The binder covers a β-sheet surface of the single-stranded DNA-binding protein from an unclassified Nitratiruptor, where hydrophobic side chains lie among charged and polar ones. It also contacts the target's C-terminal tail, an acidic loop dotted with isoleucines and ending in phenylalanine. All structures and binding effects described here are predicted rather than measured.

Target sequence: MFNKVIMVGNLTRDIELRYTGSGMAIAKSAIATNRRYKTQSGEQKEETCFIDITLFGRAAEIANQYLSKGRKVLIEGRLVYEQWVDQNGNKRSKHSIAVDNLQMLGGREEGTTAVPNEPRASAQPQPTPAQPVQKPEIPEINIDDDEIPF

Starting design, a three-helix minibinder of 72 residues: SPPGYEIPDEAAELMLAFMRKKLAQIVAARRAGEDFADHASTVMILLRRLLRYASPRERRRARRAVRLYLAQ

The two are predicted to dock like this:
């Protein structure tokens, strides 16, 4: 089973922060992403996709502190199906993205995957600036279209 | 964005920053003897999109990030 969504786009509204009864933070917003292309006749077209996003825990608090409507971000997460009963008793549903990781430029970036209750074999490393290589220059390696030996 | 580049530079910079984070996570997982397949898949997705659709400058930056990882 595999479910991964990666999007770059702009927040369409400010972060709405709230807390569960257990005290976990939940941040909600939405992201818009654009695709530009030309038709066969040469006409330029643009498609916009909108989807709600949800961040949890520390990542929700960080998003509320640093993000606002219009900010461009990368999100990585899972497509989820949400269901609830509205104030009129009607069943409602939508698809949204449960954000696992958030990337910003020029700021701190935190992912929702740091939740302590998740079974993990190890803690994820914190992103840090890479230290420069201290020894001979990096060999010229062709990496185009090829498999990368990880 | 310029004609011929589906990924604007600002988006490519976000993708590159995230790819670097994933590369660091692979290094840490290898040292801990842990699974890194999900991180590696994410790197390959980002790298292939950058190399095909980003500007020449951002493509060079993506290749350099992978070269630095491989030199470790």
């Amino acid at each position: 089973m595999f479910n991964k969504v990666i999007m770059v786009g702009n927040l369409t509204r400010d972060i709405e922060l709230r807390y569960t009864g257990s005290g976990m933070a939940i941040a909600k917003s939405a992201i818009a992403t654009n695709r530009r292309y030309k038709t066969q006749s040469g006409e330029q077209k643009e498609e916009t996709c909108f989807i709600d996003i949800t961040l949890f825990g520390r990542a929700a608090e960080i998003a509320n502190q640093y993000l606002s409507k219009g900010r461009k971000v990368l999100i990585e997460g899972r497509l989820v199906y949400e269901q609830w009963v509205d104030q009129n008793g009607n069943k409602r549903s939508k698809h949204s993205i449960a954000v696992d990781n958030l990337q910003m430029l020029g700021g701190r970036e935190e992912g929702t995957t740091a939740v302590p209750n998740e079974p993990r074999a190890s803690a994820q490393p914190q992103p840090t600036p890479a230290q420069p290589v201290q020894k001979p220059e990096i060999p010229e390696i062709n990496i185009d279209d090829d498999e990368i030996p990880f | 964005s310029p004609p011929g580049y589906e990924i604007p530079d600002e988006a490519a910079e976000l993708m590159l920053a995230f790819m670097r984070k994933k590369l660091a996570q692979i290094v840490a997982a290898r040292r801990a003897g842990e699974d890194f397949a999900d991180h590696a898949s994410t790197v390959m997705i980002l790298l292939r999109r950058l190399l095909r659709y980003a500007s020449p400058r951002e493509r060079r930056r993506a290749r350099r990030a992978v070269r630095l990882y491989l030199a470790q």

At the outset, binder helix 1 lies across target V8, K72, L74 and Q103, while helix 2 meets target K4 and I6. All three helices contribute contacts with the tail, which ends at target F150. Each variant is made from and compared with the working design, the best one up to that point.

## Variant 1: L51E

The modelled interface deteriorates sharply with L51E in helix 2. The original leucine only grazes target I143 and D144, and the variant cannot be placed reliably on the target. A glutamate here may be repelled by the acidic tail, although there are no new contacts from which to check this.

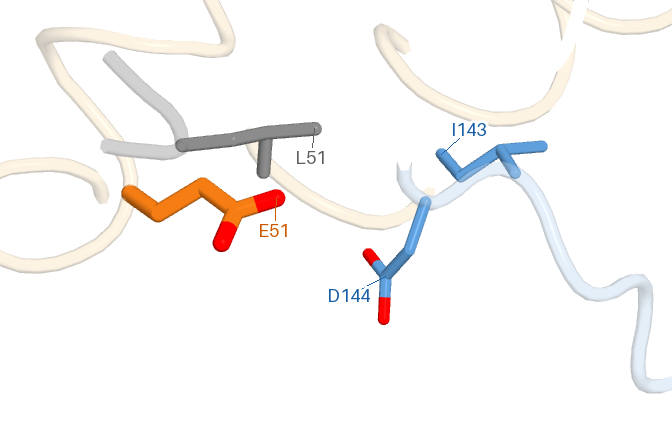
L51E laid onto the earlier design's pose, with the old side chain in gray, the new one in orange and target I143 and D144 in blue. Throughout, dashed lines are the polar contacts of just the one model drawn; a bond that most other predictions lack is treated as absent in the text.

## Variant 2: D38V

With D38V in helix 2, the modelled interface deteriorates. The aspartate forms a salt bridge with target K4, whereas valine rests against target F2, and binder L47 also loses contact with target I148. Removing a negative charge from beside target E76 apparently does not compensate for these losses.

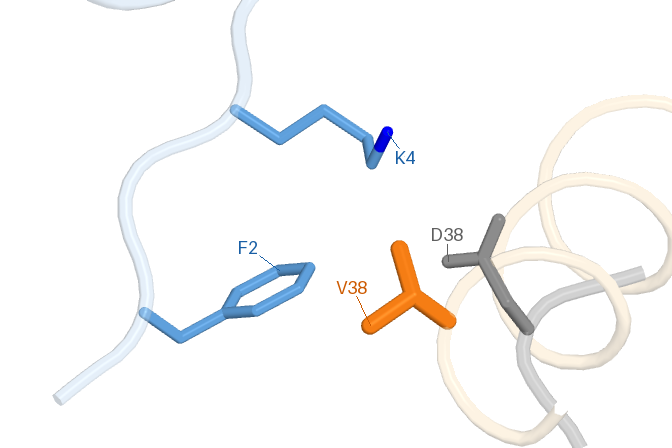
D38V beside target F2 and K4.

## Variant 3: L14E

L14E in helix 1 causes a large deterioration of the modelled interface. The leucine nestles among target K72, V73, Q103, M104 and L105, and no dependable binding arrangement is predicted for the variant. The cost of burying a carboxylate in this largely nonpolar patch probably exceeds any attraction to target K72.

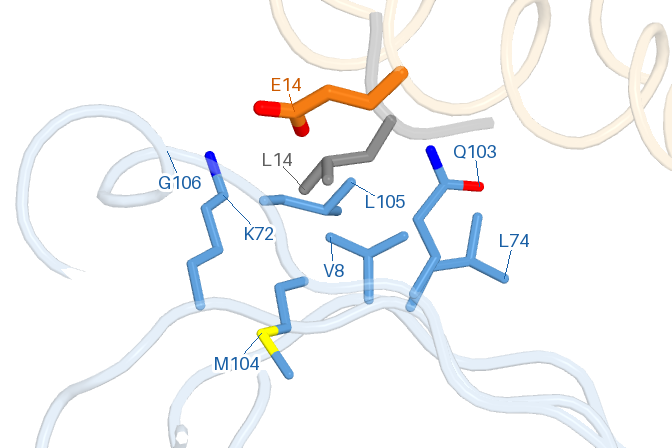
L14E among target V8, K72, L74, Q103, M104 and L105.

## Variant 4: E10S and F18W

When E10S and F18W enter helix 1 together, the modelled interface deteriorates severely. Binder E10 lies against target K72, and binder F18 covers target L74, E76, N101 and Q103. The variant's position on the target is uncertain. Tryptophan may be too bulky for this site, or serine too short to reach the lysine, but the two effects cannot be separated.

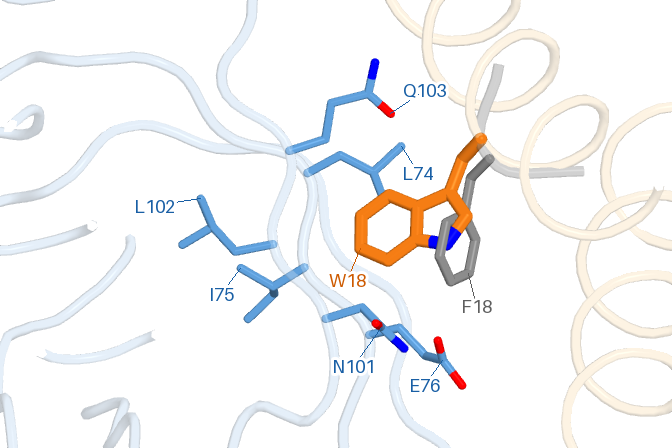
F18W with target L74, E76, N101 and Q103.

## Variant 5: A11D

A11D in helix 1 improves the modelled interface. Aspartate keeps the alanine's contact with target V8 and adds a salt bridge to target K72. Neighbouring binder E10 now pairs with the same lysine, while binder M15 loses its packing against target L74. The gain plausibly comes from matching a positive charge at the rim of the hydrophobic patch. This variant becomes the working design.

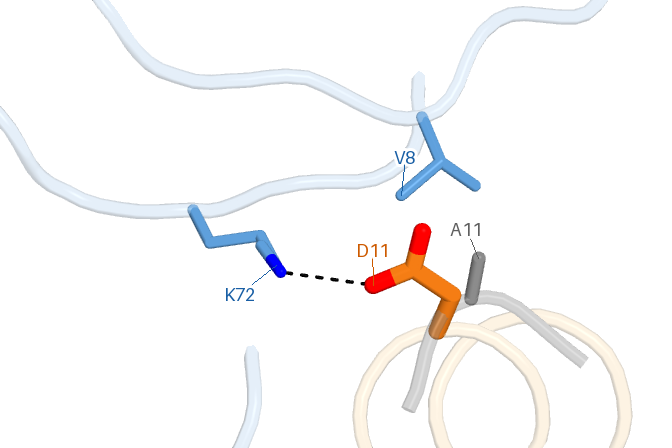
A11D beside target V8 and K72.

## Variant 6: I26Q and A40S

The modelled interface deteriorates greatly on combining I26Q in helix 1 with A40S in helix 2. Both original side chains touch target F150, and the variant yields no trustworthy arrangement of the complex. More polar surroundings probably suit the terminal phenyl ring poorly, though either substitution could be responsible.

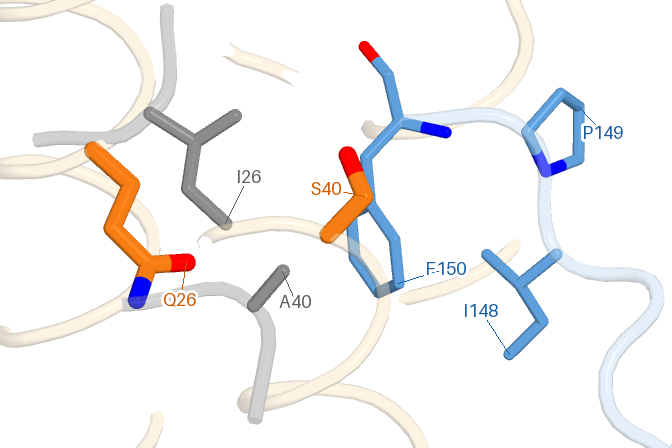
I26Q and A40S laid onto the earlier design's pose, near target I148, P149 and F150.

## Variant 7: L14Y and V66Y

Pairing L14Y in helix 1 with V66Y in helix 3 makes the modelled interface deteriorate sharply. Binder Y14 reaches target V8 and hydrogen-bonds to the backbone of target K72 and G106, but gives up the leucine's contacts with target Q103 and M104. Binder Y66 retains target I141 and loses I148. The binder shifts, gaining helix 2 contacts with target F2 and E76 while its I26 leaves target F150. One or both larger rings may force a rearrangement that the new hydrogen bonds cannot repay.

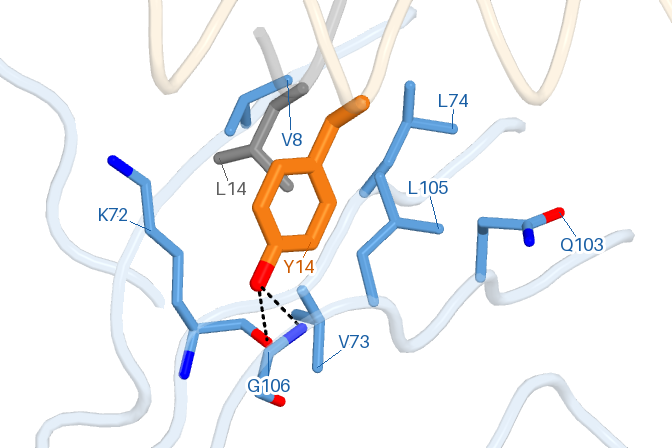
L14Y among target V8, K72, L74, Q103, L105 and G106.

## Variant 8: A17S and L47F

A17S in helix 1 and L47F in helix 2 together bring a deterioration of the modelled interface. Serine replaces the alanine's packing against target Q103 with a hydrogen bond. Phenylalanine keeps the leucine's contact with target I148 and adds I143, and binder M15 regains target L74. These apparent gains do not explain the outcome.

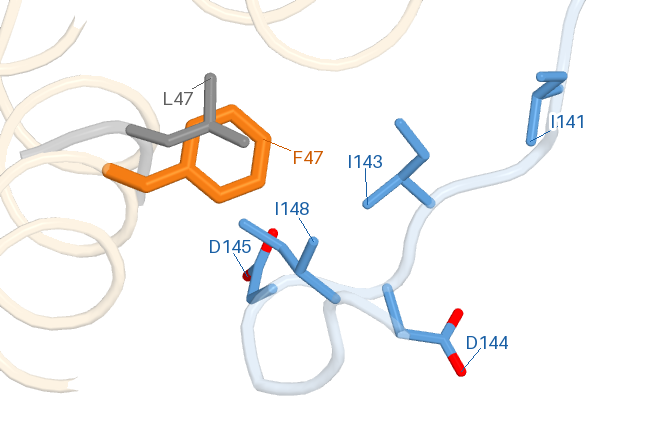
L47F near target I141, I143, D144, D145 and I148.

## Variant 9: T42N

The modelled interface deteriorates with T42N in helix 2. Threonine hydrogen-bonds to both target K4 and E76, whereas asparagine touches both but bonds only to K4. Salt bridges from binder K22 to target E76 and from binder R48 to target D146 also disappear, despite some new packing on the sheet. The longer amide seems less suited than a short hydroxyl side chain to bridging the two charged residues.

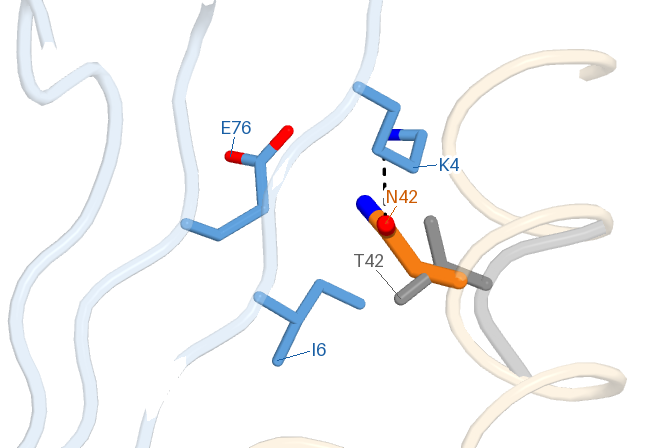
T42N with target K4, I6 and E76.

## Variant 10: M44Y and L70H

M44Y in helix 2 and L70H in helix 3 leave the modelled interface about as good as before. Position 44 keeps target F150 and trades I148 for P149. Position 70 moves from target I138 and P149 to E140 and I141, with a hydrogen bond to the latter's backbone. The complex rearranges, and binder I26 exchanges target F150 for P139, suggesting that the tail can settle in more than one way. Neither substitution is kept.

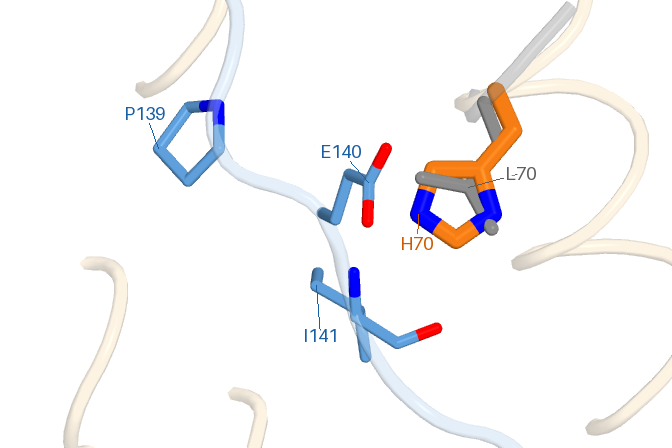
L70H near target P139, E140 and I141, with the old binder laid onto the new pose.

## Variant 11: R52Y

After R52Y in helix 2, the modelled interface is neither clearly better nor worse. Arginine merely brushes target I143, and tyrosine finds no lasting partner, although the binder's placement shifts. The position appears peripheral, and the working design retains arginine.

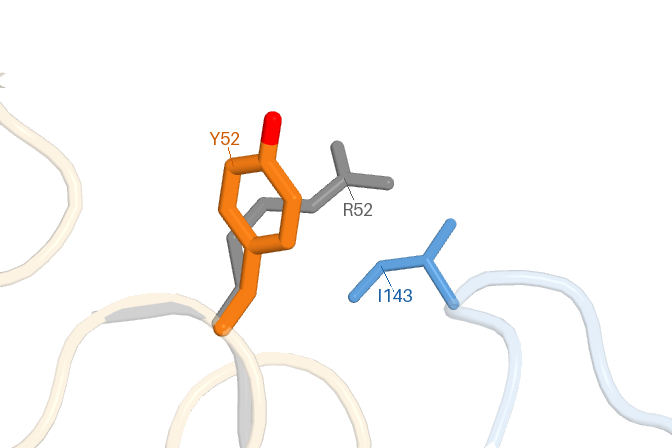
R52Y near target I143, with the old binder laid onto the new pose.

## Variant 12: L46M

With L46M in helix 2, the modelled interface deteriorates. In the working design the leucine makes only glancing contact with target I6, and methionine makes similarly faint contact with target L74. So small a difference in contacts leaves the result unexplained.

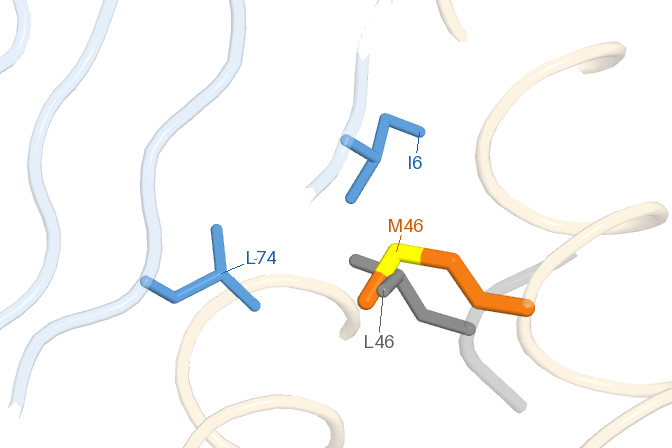
L46M beside target I6 and L74.

## Variant 13: V43L

The modelled interface holds roughly steady with V43L in helix 2. Both side chains lie against target F150, so this position seems to tolerate a slightly larger aliphatic group. Elsewhere, binder T42 gains contact with target I6 and binder R48 loses its salt bridge to target D146. The substitution is not carried forward.

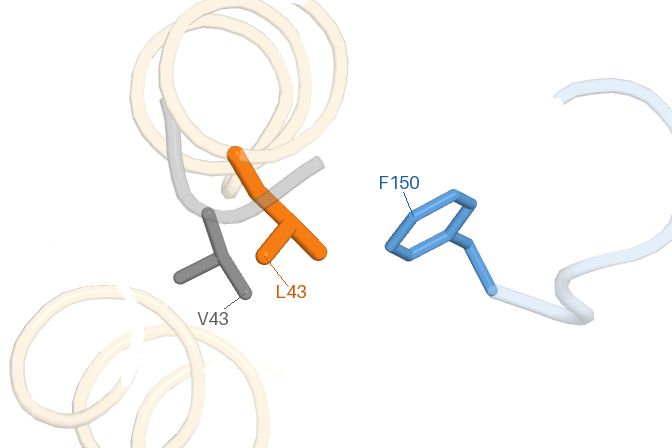
V43L next to target F150.

## Variant 14: K21M and D38E

Combining K21M in helix 1 with D38E in helix 2 causes the modelled interface to deteriorate. The lysine's hydrogen bond to the backbone of target L102 is lost, and methionine only skims target Q103. Glutamate preserves the salt bridge to target K4 but brings its charge close to target E76. The missing bond, the repulsion or both could account for the decline.

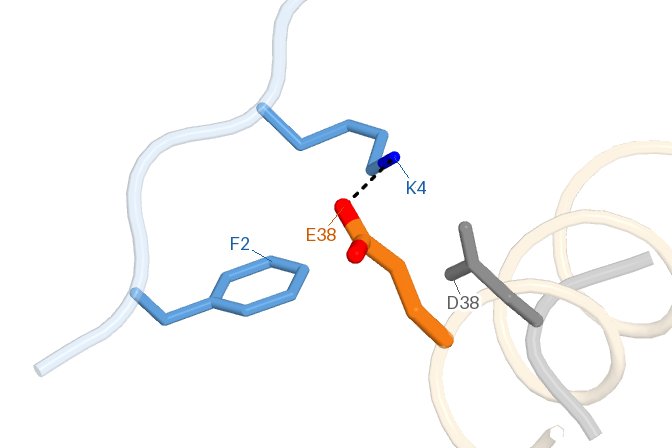
D38E beside target F2 and K4.

## Variant 15: M15L and R48K

A large deterioration of the modelled interface follows M15L in helix 1 with R48K in helix 2. Leucine presses against target V8 and L74, which methionine scarcely reaches, and lysine maintains the salt bridge to target D146. However, binder L14 loses target Q103 and M104, and binder A17 also loses Q103. Closer packing on one side of helix 1 may draw it away from the other, but neither substitution is tested alone.

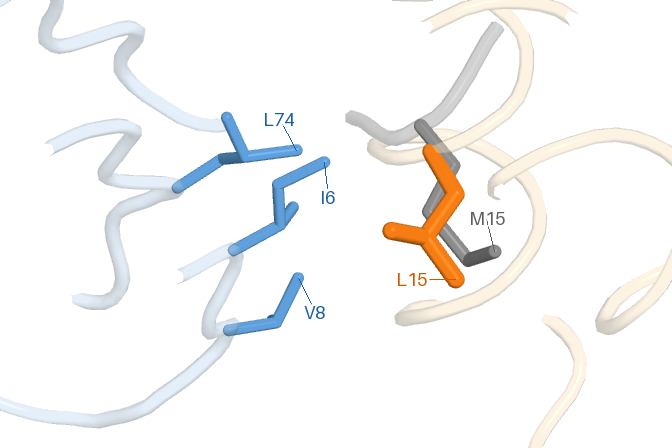
M15L with target I6, V8 and L74.

## Variant 16: T42S and S55R

With T42S in helix 2 and S55R in the following loop, the modelled interface improves. Binder S42 preserves the hydrogen bonds to target K4 and E76. Nearby, binder S41 and the backbone of binder D38 gain hydrogen bonds to target K4, and S41 also meets target F2, although binder E10 loses its packing against target K72. Position 55 has no persistent target contact before or after. Removing the threonine methyl may let helix 2 sit closer, but a longer-range attraction between arginine and the acidic tail cannot be excluded. Both substitutions join A11D in the working design.

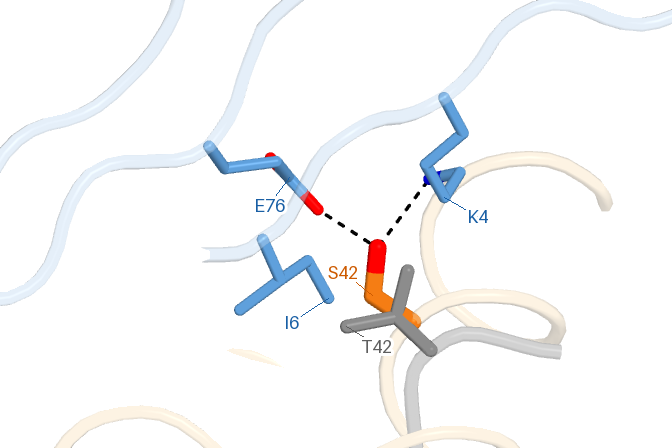
T42S with target K4, I6 and E76.

## Variant 17: K21R and S41T

K21R in helix 1 and S41T in helix 2 make little net difference to the modelled interface. Arginine keeps the hydrogen bond to target Q103 and adds one to the backbone of target L102. Threonine touches target F2 and K4 but lacks the serine's hydrogen bond to K4, and the backbone bond from binder D38 to that lysine is also lost. Gains and losses may cancel, and the pair is not adopted.

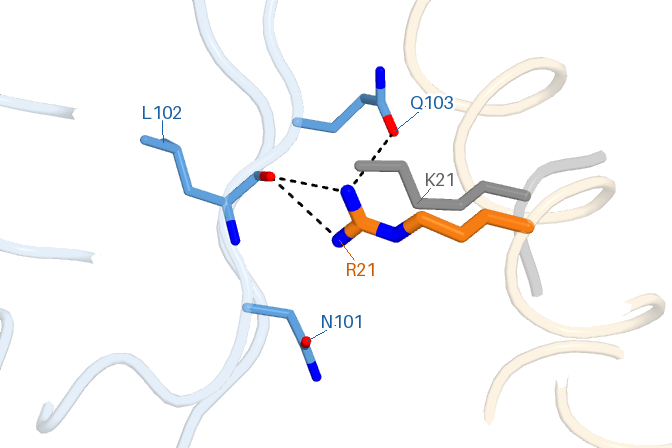
K21R beside target N101, L102 and Q103.

## Variant 18: D11M and L14N

The modelled interface deteriorates severely with D11M and L14N in helix 1. Binder D11 touches target V8 and pairs with target K72, while binder L14 fills the adjoining patch around target L74 and L105. No reliable placement emerges for the variant. Losing the charge at the rim and adding polarity at the centre could each contribute.

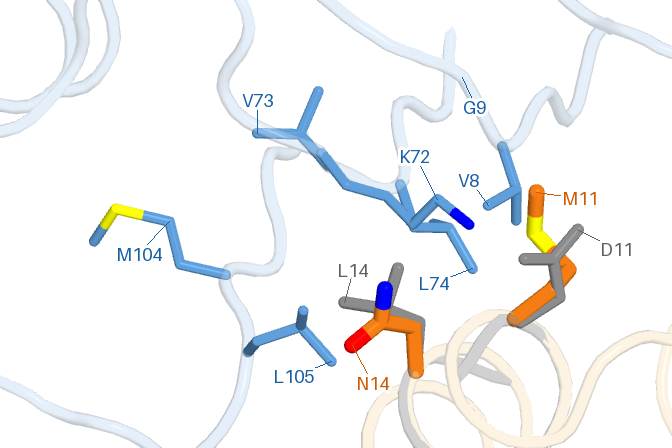
L14N and D11M laid onto the earlier design's pose, among target V8, K72, L74, M104 and L105.

## Variant 19: R30K and A40I

With R30K in helix 1 and A40I in helix 2, the modelled interface remains comparable. Lysine exchanges the arginine's packing against target F150 for a hydrogen bond to its backbone, and isoleucine keeps the alanine's contact with that residue. Binder F36 loses target F150, and hydrogen bonds from binder D38 and S41 to target K4 lapse. A larger nonpolar residue at position 40 seems tolerated in this pairing, but neither substitution is retained.

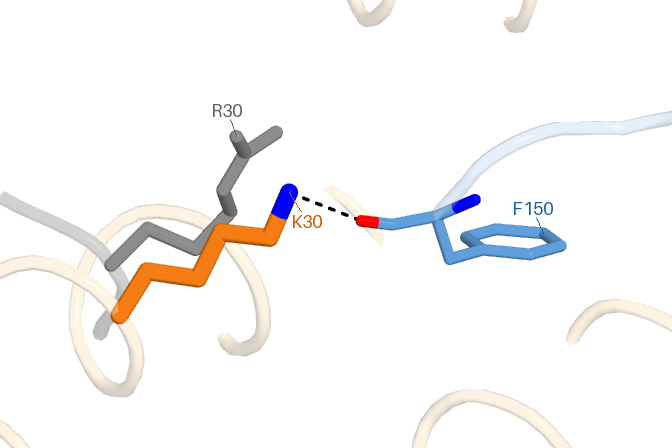
R30K next to target F150.

## Final design and target preferences

The best design overall is variant 16, which carries A11D, T42S and S55R. Its modelled interface is greatly improved over that of the starting design and is predicted with confidence.

Final sequence: SPPGYEIPDEDAELMLAFMRKKLAQIVAARRAGEDFADHASSVMILLRRLLRYARPRERRRARRAVRLYLAQ

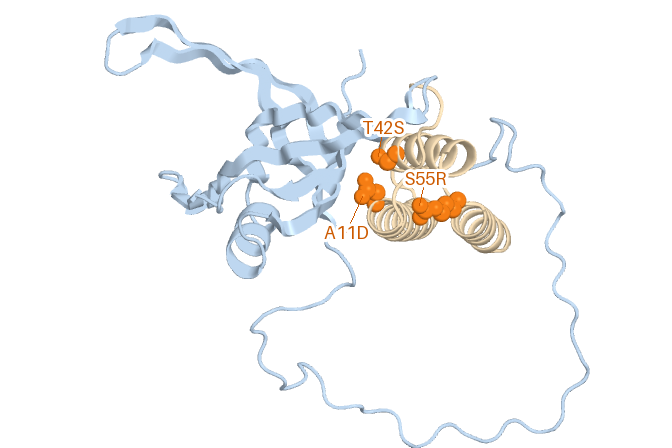
The whole final complex, with the target in pale blue, the binder in pale orange and the side chains that differ from the start as orange spheres.

On the sheet, the predictions favor a hydrophobic centre with complementary charges at its rim. Binder L14 and F18 cover the patch around target L74 and Q103, while acidic residues at binder positions 10 and 11 pair with target K72. Leucine is the preferred residue at position 14: glutamate alone is strongly disfavored, as are the paired substitutions that place tyrosine or asparagine there.

Around target K4 and E76, the predictions favor short polar side chains, with aspartate at binder position 38 and hydroxyl groups at 41 and 42. Valine at 38 and asparagine at 42 are best avoided. For the tail, they favor mostly nonpolar surroundings: binder I26, F36, A40, V43, M44 and Y69 enclose target F150, and binder L47, L51, V66 and L70 meet the tail's isoleucines. Binder R48 and R63 supply positive charges for target D146 and D144, respectively.

The tail site accepts some changes in size, but the predictions argue against an acid at binder position 51 or polar residues at 26 and 40 together. They also counsel caution with extra bulk or altered shape on the sheet-facing side of helix 1, where a local gain in contact can coincide with losses elsewhere.